# Fitting a nanobody to a Nocardia response regulator

How can one binder satisfy a surface that mixes greasy side chains with charged and polar ones? At this site on a Nocardia response regulator, helices and strands present leucines, alanines and a tryptophan among acids, glutamines, a histidine and an arginine. Covering nonpolar groups is generally rewarding, but any polar group covered along with them needs a partner to replace the water it loses.

The target sequence, possibly one domain of the protein, is: MNTHQLSITRAPQPPIPPSHPAPASRVLVVERHATTAEMALLVLAAAGYDALHAGSGAQALTLTPQWHPDLILLDILLPDLSGIDVCLRLCQTSSAPVMIVTAETEPAIIDLALTAGACDYLPKPFRTADLITRIGTRLGR

The starting binder, a 115-residue nanobody, is: QVQLVESGGGLVQAGGSLRLSCAASGFDVSSNYMYWYRQAPGKEREWVAAISTYGGFTEYADSVKGRFTISRDNAKNTVYLQMNSLKPEDTAVYYCYVYDDEEYWGQGTQVTVSA

Predicted complex (target, then binder):
């Protein structure tokens, strides 16, 4: 037994790991209403995610290639652009899964978003546990 | 009518600090997400920092994280960008931005960081 090792000293440490085994995953929240977005950011931060808000489709398209989100929460009821077109553009130009989170209930419109490439759909209102579970599933957690 | 006016730019040596201000009128900064962007010569405008409503959450571009801090003073209806440990690559025109039914941009303030 090596008591020198016990008082130790000197074992080289690997680099300090991030506070999760990887850096916090980035979630872009595309939501026109600031108060609704704030609630989503609170839920995401409590679950250990980094979150950034986009208040419009144009902003989502600009921020995505600059911030590199790992997942995008997209409300298709956007103030400036077709939510389906935004979904299509995000899916074509980013590898991040796009999850639809919306009060839109028309099945044909939801089907268009899924056909455009969205990986999931969560109707509003939703339970915070459901949101976090679905995000975790899409991020392989 | 929404108006954003940036100030506080200037010439500073690498390693130095500046604080930018964005004075807003026509809406309350506390009830909107506020953003800083920048544009270096010959480059596309890029996002720098964001602050949520009520000042709860901030986020930063990777290139400035740990060096820049966004904040606001609701009583003055003003958003700030504290820039520390400045590098020549931070040289750009800095813009304040809000989306409130439409996009609104300030006129920009020039920051120049010399080696």
């Amino acid at each position: 037994m090596n008591t020198h090792q016990l008082s130790i000293t000197r074992a080289p440490q690997p680099p300090i790991p991030p506070s999760h085994p990887a850096p916090a995953s980035r979630v872009l929240v595309v939501e026109r209403h600031a108060t609704t977005a704030e609630m989503a950011l609170l839920v995401l931060a409590a679950a250990g995610y980094d979150a950034l808000h986009a208040g419009s489709g144009a902003q989502a398209l600009t921020l995505t290639p600059q911030w590199h989100p790992d997942l995008i929460l997209l409300d298709i009821l956007l103030p400036d652009l077709s939510g389906i077109d935004v979904c299509l553009r995000l899916c074509q130009t980013s590898s991040a899964p796009v999850m639809i989170v919306t009060a839109e209930t028309e099945p044909a419109i939801i089907d268009l978003a899924l056909t455009a490439g969205a990986c999931d759909y969560l109707p509003k209102p939703f339970r915070t546990a459901d949101l976090i579970t679905r995000i975790g599933t899409r991020l392989g957690r | 009518q929404v108006q954003l006016v940036e100030s506080g730019g200037g010439l500073v040596q690498a390693g130095g600090s500046l604080r930018l201000s964005c004075a807003a009128s026509g809406f309350d900064v506390s009830s909107n997400y506020m953003y800083w962007y920048r544009q270096a010569p010959g480059k596309e405008r890029e996002w720098v920092a964001a602050i949520s409503t009520y000042g709860g959450f901030t986020e930063y571009a990777d290139s400035v994280k740990g060096r820049f801090t966004i904040s606001r003073d609701n009583a003055k209806n003003t958003v700030y960008l504290q820039m520390n440990s400045l590098k020549p690559e931070d040289t750009a025109v800095y813009y304040c931005y809000v989306y409130d039914d439409e996009e609104y941009w300030g006129q920009g303030t020039q920051v120049t960081v010399s080696a």

Numbering runs sequentially along each chain, without an antibody numbering scheme. Each step makes one replacement in the baseline, the best binder so far, and is compared with it. All structures and binding effects are computed, not measured, and may be mistaken.

## 1. Tyr33Phe

Does Tyr33Phe make the binder stick better to the target?

No, predicted binding is far worse. In CDR1, Tyr33 rests against the target's Ala34, Ala37, Leu41 and His53 and hydrogen-bonds to both the side chain and backbone of its Glu38. Phenylalanine keeps the ring but lacks the hydroxyl. The variant has no reliable pose, so it is only an inference that this baseline depends on those bonds.

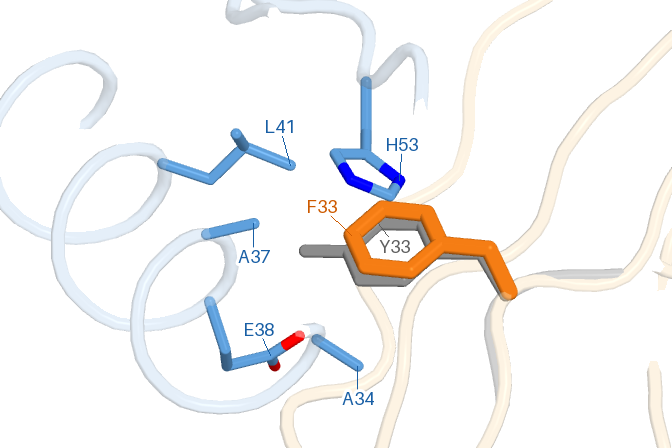
Tyr33Phe is laid onto the earlier pose near target Ala34, Ala37, Glu38, Leu41 and His53, with the old side chain gray, the new one orange and target residues blue. Dashes in these pictures mark polar contacts in a single prediction; the discussion ignores those that don't recur across predictions.

## 2. Ser52Ala

Judge the Ser52Ala variant: does predicted binding drop?

Yes, it drops sharply. Ser52, in CDR2, hydrogen-bonds to the target's Glu38, and alanine has no hydroxyl to offer. The variant cannot be placed with confidence, but a plausible cost is leaving a partly covered carboxylate short of a donor.

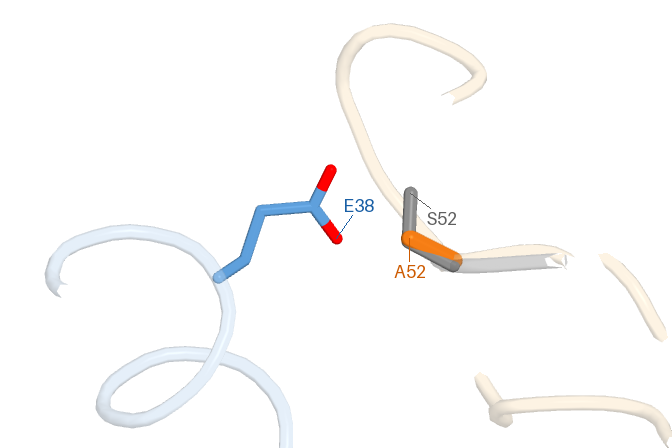
Ser52Ala is shown with target Glu38.

## 3. Tyr35Gln

How does Tyr35Gln affect the binder's recognition of the target?

Recognition is predicted to suffer. Tyr35, in CDR1, hydrogen-bonds to the backbone and side chain of the target's His53 and to its Gln59, against which it also lies. Glutamine can form hydrogen bonds too, but is shorter and more flexible, so it may not span the same partners. Its actual placement is uncertain.

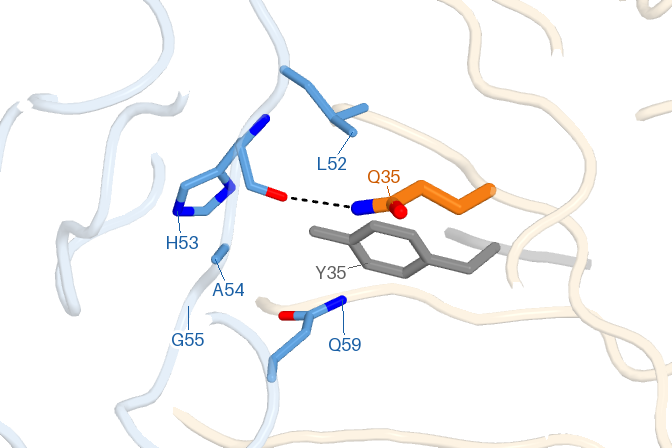
Tyr35Gln is shown near target Leu52, His53 and Gln59.

## 4. Glu59Arg

Is Glu59Arg expected to increase affinity for the target?

No, a large decrease is expected. The binder's Glu59, in CDR2, sits near the like-charged target Asp50, which makes a charge reversal look attractive. However, it also fits against the target's Leu52 and Trp67 and hydrogen-bonds to the latter. Arginine is longer and cannot accept that bond. No dependable pose emerges, but losing this fit may outweigh any electrostatic gain.

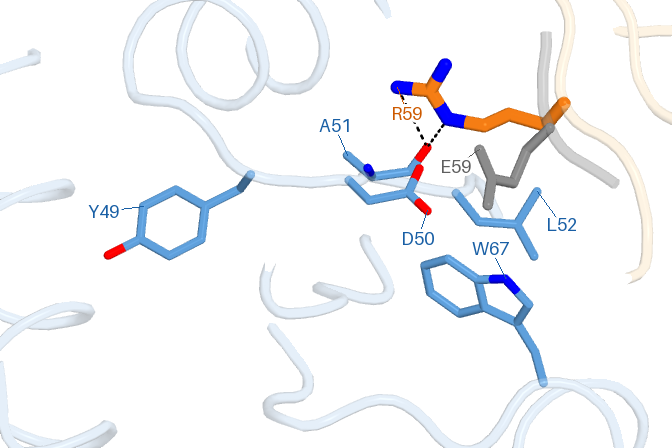
Glu59Arg is shown near target Asp50, Leu52 and Trp67.

## 5. Phe57Ser

Does Phe57Ser give the binder a better grip?

No, the modelled grip is much weaker. Phe57, in CDR2, covers the target's Leu41, Leu42 and Ala45, a nonpolar patch on a helix. Small, polar serine would probably leave much of it exposed, although the variant's pose is too uncertain to confirm this.

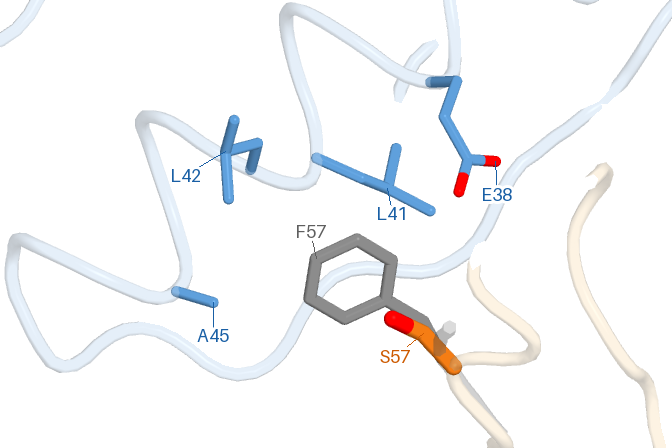
Phe57Ser is laid onto the earlier pose beside target Glu38, Leu41, Leu42 and Ala45.

## 6. Tyr54Lys

With Tyr54Lys, does predicted binding fall?

No, it climbs. Tyr54, in CDR2, has no consistent contact with the target, while lysine just grazes the target's Glu38. A positive charge near that acid may help, though no salt bridge appears. Meanwhile, the binder's Tyr33 loses its hydrogen bond to the Glu38 side chain. Tyr54Lys enters the baseline.

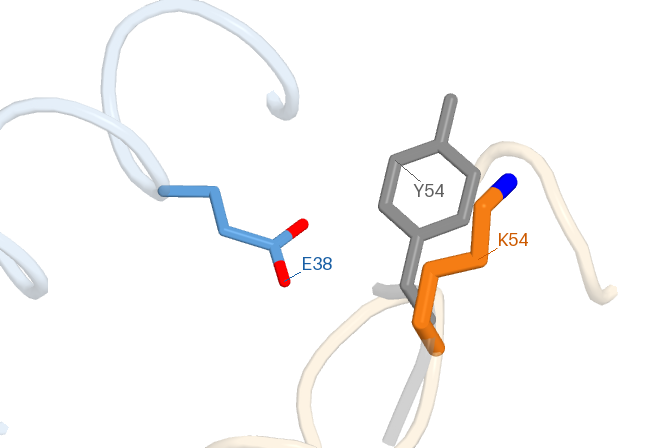
Tyr54Lys is shown with target Glu38.

## 7. Thr53Arg

What does Thr53Arg do to recognition?

Predicted recognition worsens. Thr53, in CDR2, hydrogen-bonds to the target's Glu38, whereas arginine only brushes it, and the neighbouring binder Ser52 loses its own bond to that acid. Opposite charge is apparently not enough: close to Glu38, a short, well-aimed donor seems to matter more.

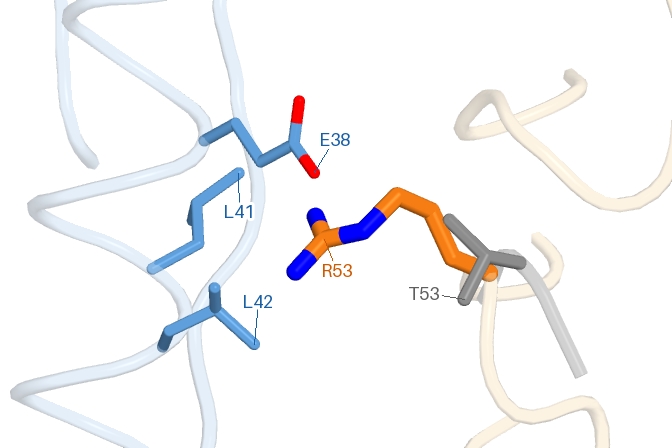
Thr53Arg is shown with the old binder laid onto the new pose, near target Glu38, Leu41 and Leu42.

## 8. Tyr33Ser

Should Tyr33Ser be expected to raise affinity?

No, a decrease is expected. Tyr33 now lies against the target's Ala34, Leu41 and His53 and bonds to the backbone of its Glu38. Serine retains a hydroxyl but makes only glancing contact with Glu38 and Leu41.

The effects spread. The binder's Lys54, Tyr97 and Tyr99 gain contacts with target Glu38, Gln59 and Gly55, respectively, but its Phe57 slips off target Leu41 and Leu42, and its Tyr35 no longer leans on Gln59. The ring at position 33 may therefore help seat its neighbours.

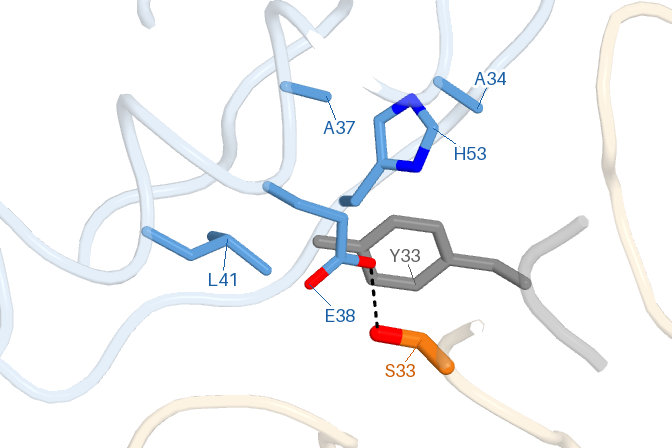
Tyr33Ser is shown among target Ala34, Ala37, Glu38, Leu41 and His53.

## 9. Glu103Trp

Does Glu103Trp help the binder hold on?

No, computed binding is far worse. Glu103, in CDR3, makes only slight contact with the target's Ala58, and the variant has no trustworthy pose. The contacts do not explain so large a loss, though a bulky indole might crowd this edge or disturb the loop.

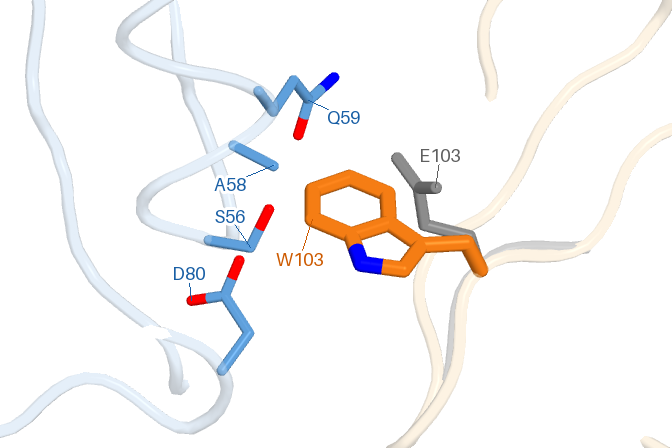
Glu103Trp is laid onto the earlier pose near target Ser56, Ala58, Gln59 and Asp80.

## 10. Tyr99Phe

Consider Tyr99Phe: does predicted binding drop?

No, it rises. Both rings at this CDR3 position rest against Ser56 and Pro79 in the target's loops, so the contacts alone do not explain the gain. The tyrosine hydroxyl has no hydrogen bond to the target, and removing it may spare the cost of stripping away its water. Tyr99Phe joins Tyr54Lys in the baseline.

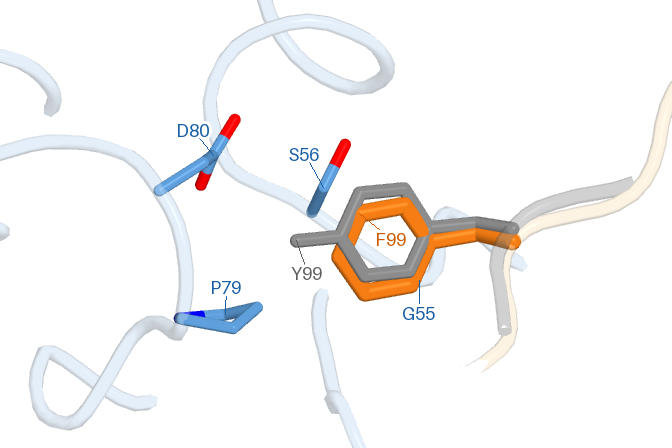
Tyr99Phe is shown near target Gly55, Ser56, Pro79 and Asp80.

## 11. Tyr33Phe

How does Tyr33Phe affect recognition in the present baseline?

Predicted recognition improves greatly. Here Tyr33 touches the target's Ala34, Glu38, Leu41 and His53 but no longer hydrogen-bonds to the target. Phenylalanine keeps those contacts and adds target Ala37, while the binder's Thr53 settles against Glu38 and gains a backbone hydrogen bond to it.

This reverses the result of step 1. The likely reason is that the hydroxyl had partners then and has none on the target now, so removing it permits a closer fit. Tyr33Phe is carried forward.

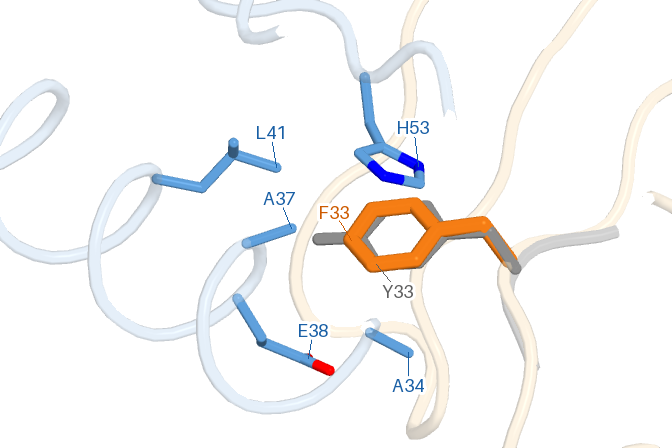
Tyr33Phe is shown among target Ala34, Ala37, Glu38, Leu41 and His53.

## 12. Phe33Met

Is an increase in affinity expected from Phe33Met?

No, a large decrease is expected. Methionine still reaches the target's Ala37, Glu38, Leu41 and His53, but loses its Ala34. The binder's Thr53 no longer nestles against Glu38, although its Phe99 picks up target Gly55. Taken with the serine result, this suggests that position 33 needs a broad, rigid ring as well as nonpolar character.

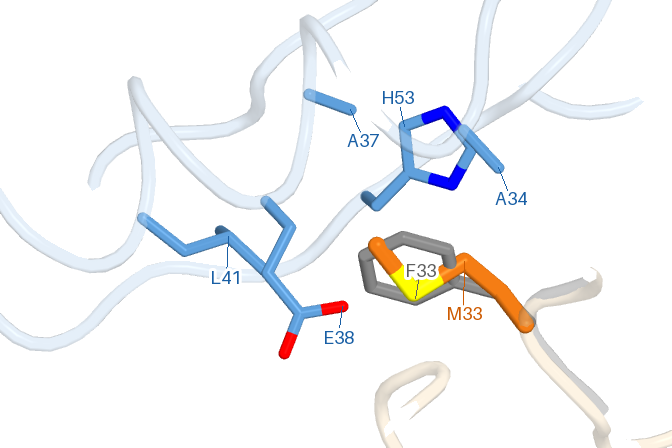
Phe33Met is shown among target Ala34, Ala37, Glu38, Leu41 and His53.

## 13. Lys54Pro

Does Lys54Pro make the binder stick more tightly?

No, predicted binding is much worse. Lysine's light touch on the target's Glu38 disappears, proline finds no lasting contact, and the binder adopts a different pose. Proline removes the charge and restricts the backbone, so it may distort the CDR2 turn that presents Ser52 and Thr53.

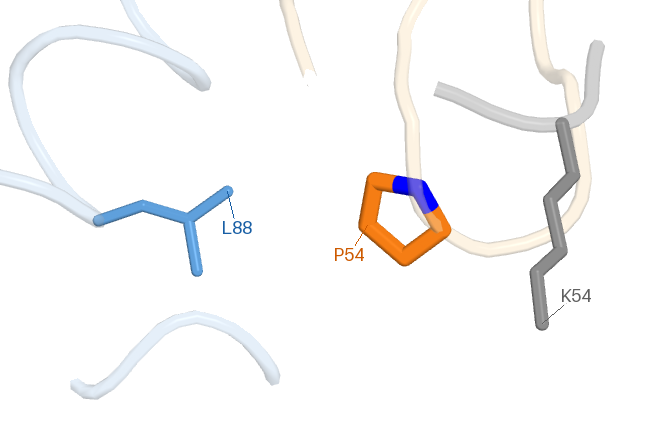
Lys54Pro is shown with the old binder laid onto the new pose, near target Leu88.

## 14. Glu59Tyr

Assess Glu59Tyr: does predicted binding decline?

Yes, steeply. Tyrosine removes the like-charge pairing with the target's Asp50, keeps contact with its Leu52, and both touches its Ala51 and bonds to that residue's backbone. However, contact with target Trp67 is lost, as is the backbone hydrogen bond from binder framework Arg45 to target Gln66. As with arginine, a larger side chain may upset the fit beside Trp67.

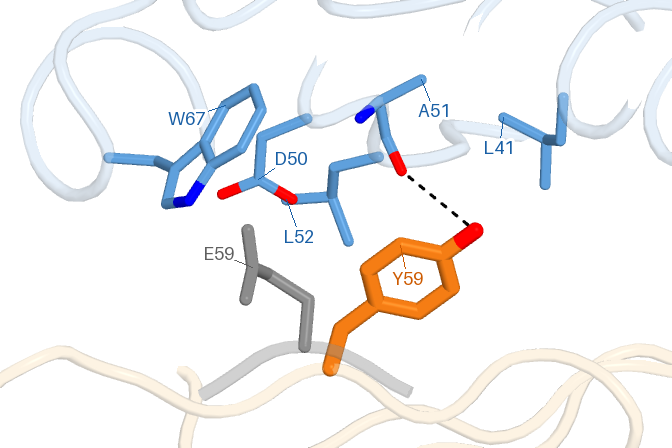
Glu59Tyr is shown near target Asp50, Ala51, Leu52 and Trp67.

## 15. Ser31Asn

What effect does Ser31Asn have on recognition?

Predicted recognition is essentially the same. Either side chain at this CDR1 position only skims the target's Ala34, consistent with a peripheral role. The binder's Thr53 loses its backbone bond to target Glu38 without an evident penalty. The baseline keeps serine.

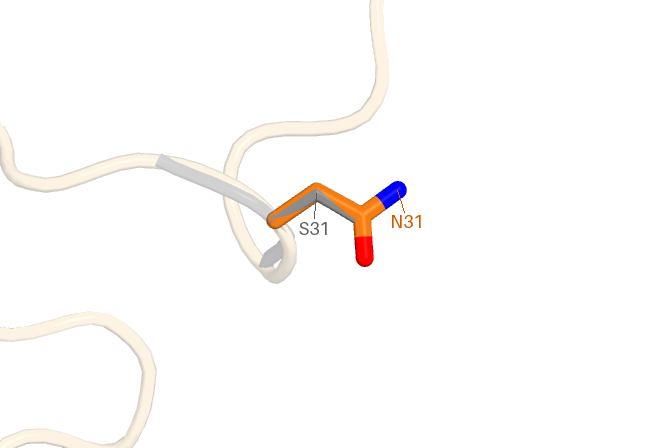
Ser31Asn is shown with no target residue close enough to be drawn.

## The resulting design

The best design is Tyr33Phe/Tyr54Lys/Tyr99Phe, reached at step 11. It is predicted to bind far better than the starting nanobody, with a confidently modelled interface.

Its sequence is: QVQLVESGGGLVQAGGSLRLSCAASGFDVSSNFMYWYRQAPGKEREWVAAISTKGGFTEYADSVKGRFTISRDNAKNTVYLQMNSLKPEDTAVYYCYVFDDEEYWGQGTQVTVSA

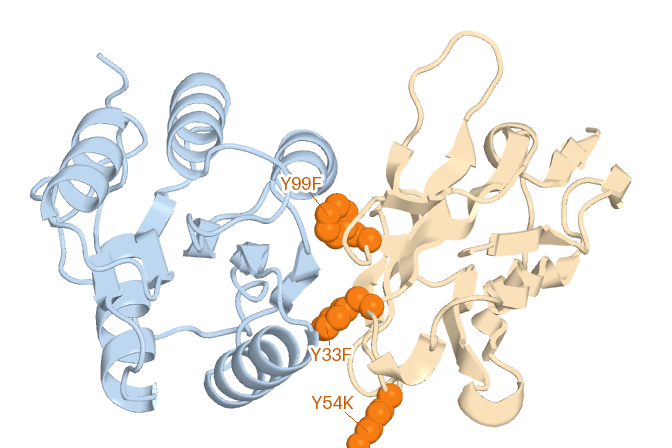
The final complex has the target in pale blue, the binder in pale orange and the side chains that differ from the start as orange spheres.

## What this target wants from a binder

The predictions favor aromatic rings over the target's nonpolar patches: binder Phe33 against Ala34, Ala37, Leu41 and His53, Phe57 over Leu41, Leu42 and Ala45, and Phe99 beside Pro79. The preference for Phe33 appears only in the design already carrying Lys54 and Phe99, where the tyrosine hydroxyl has lost its target partners.

Polar groups are favored where they are precisely paired. The target's Glu38 takes short hydroxyl donors from binder Ser52 and Thr53, with Lys54 nearby, and its His53 and Gln59 pair with binder Tyr35. The framework contributes too, though it is untested here: Trp47 lies against target Leu52, Leu63 and Trp67, the Arg45 and Trp47 backbones bond to target Gln66, and Asp62 forms a salt bridge with target Arg26.

The predictions argue against trading the binder's rings at 33, 35 and 57 for smaller or flexible side chains, and against alanine at 52, arginine at 53, proline at 54 and tryptophan at 103. They also favor keeping binder Glu59 over arginine or tyrosine, despite the target acid next to it.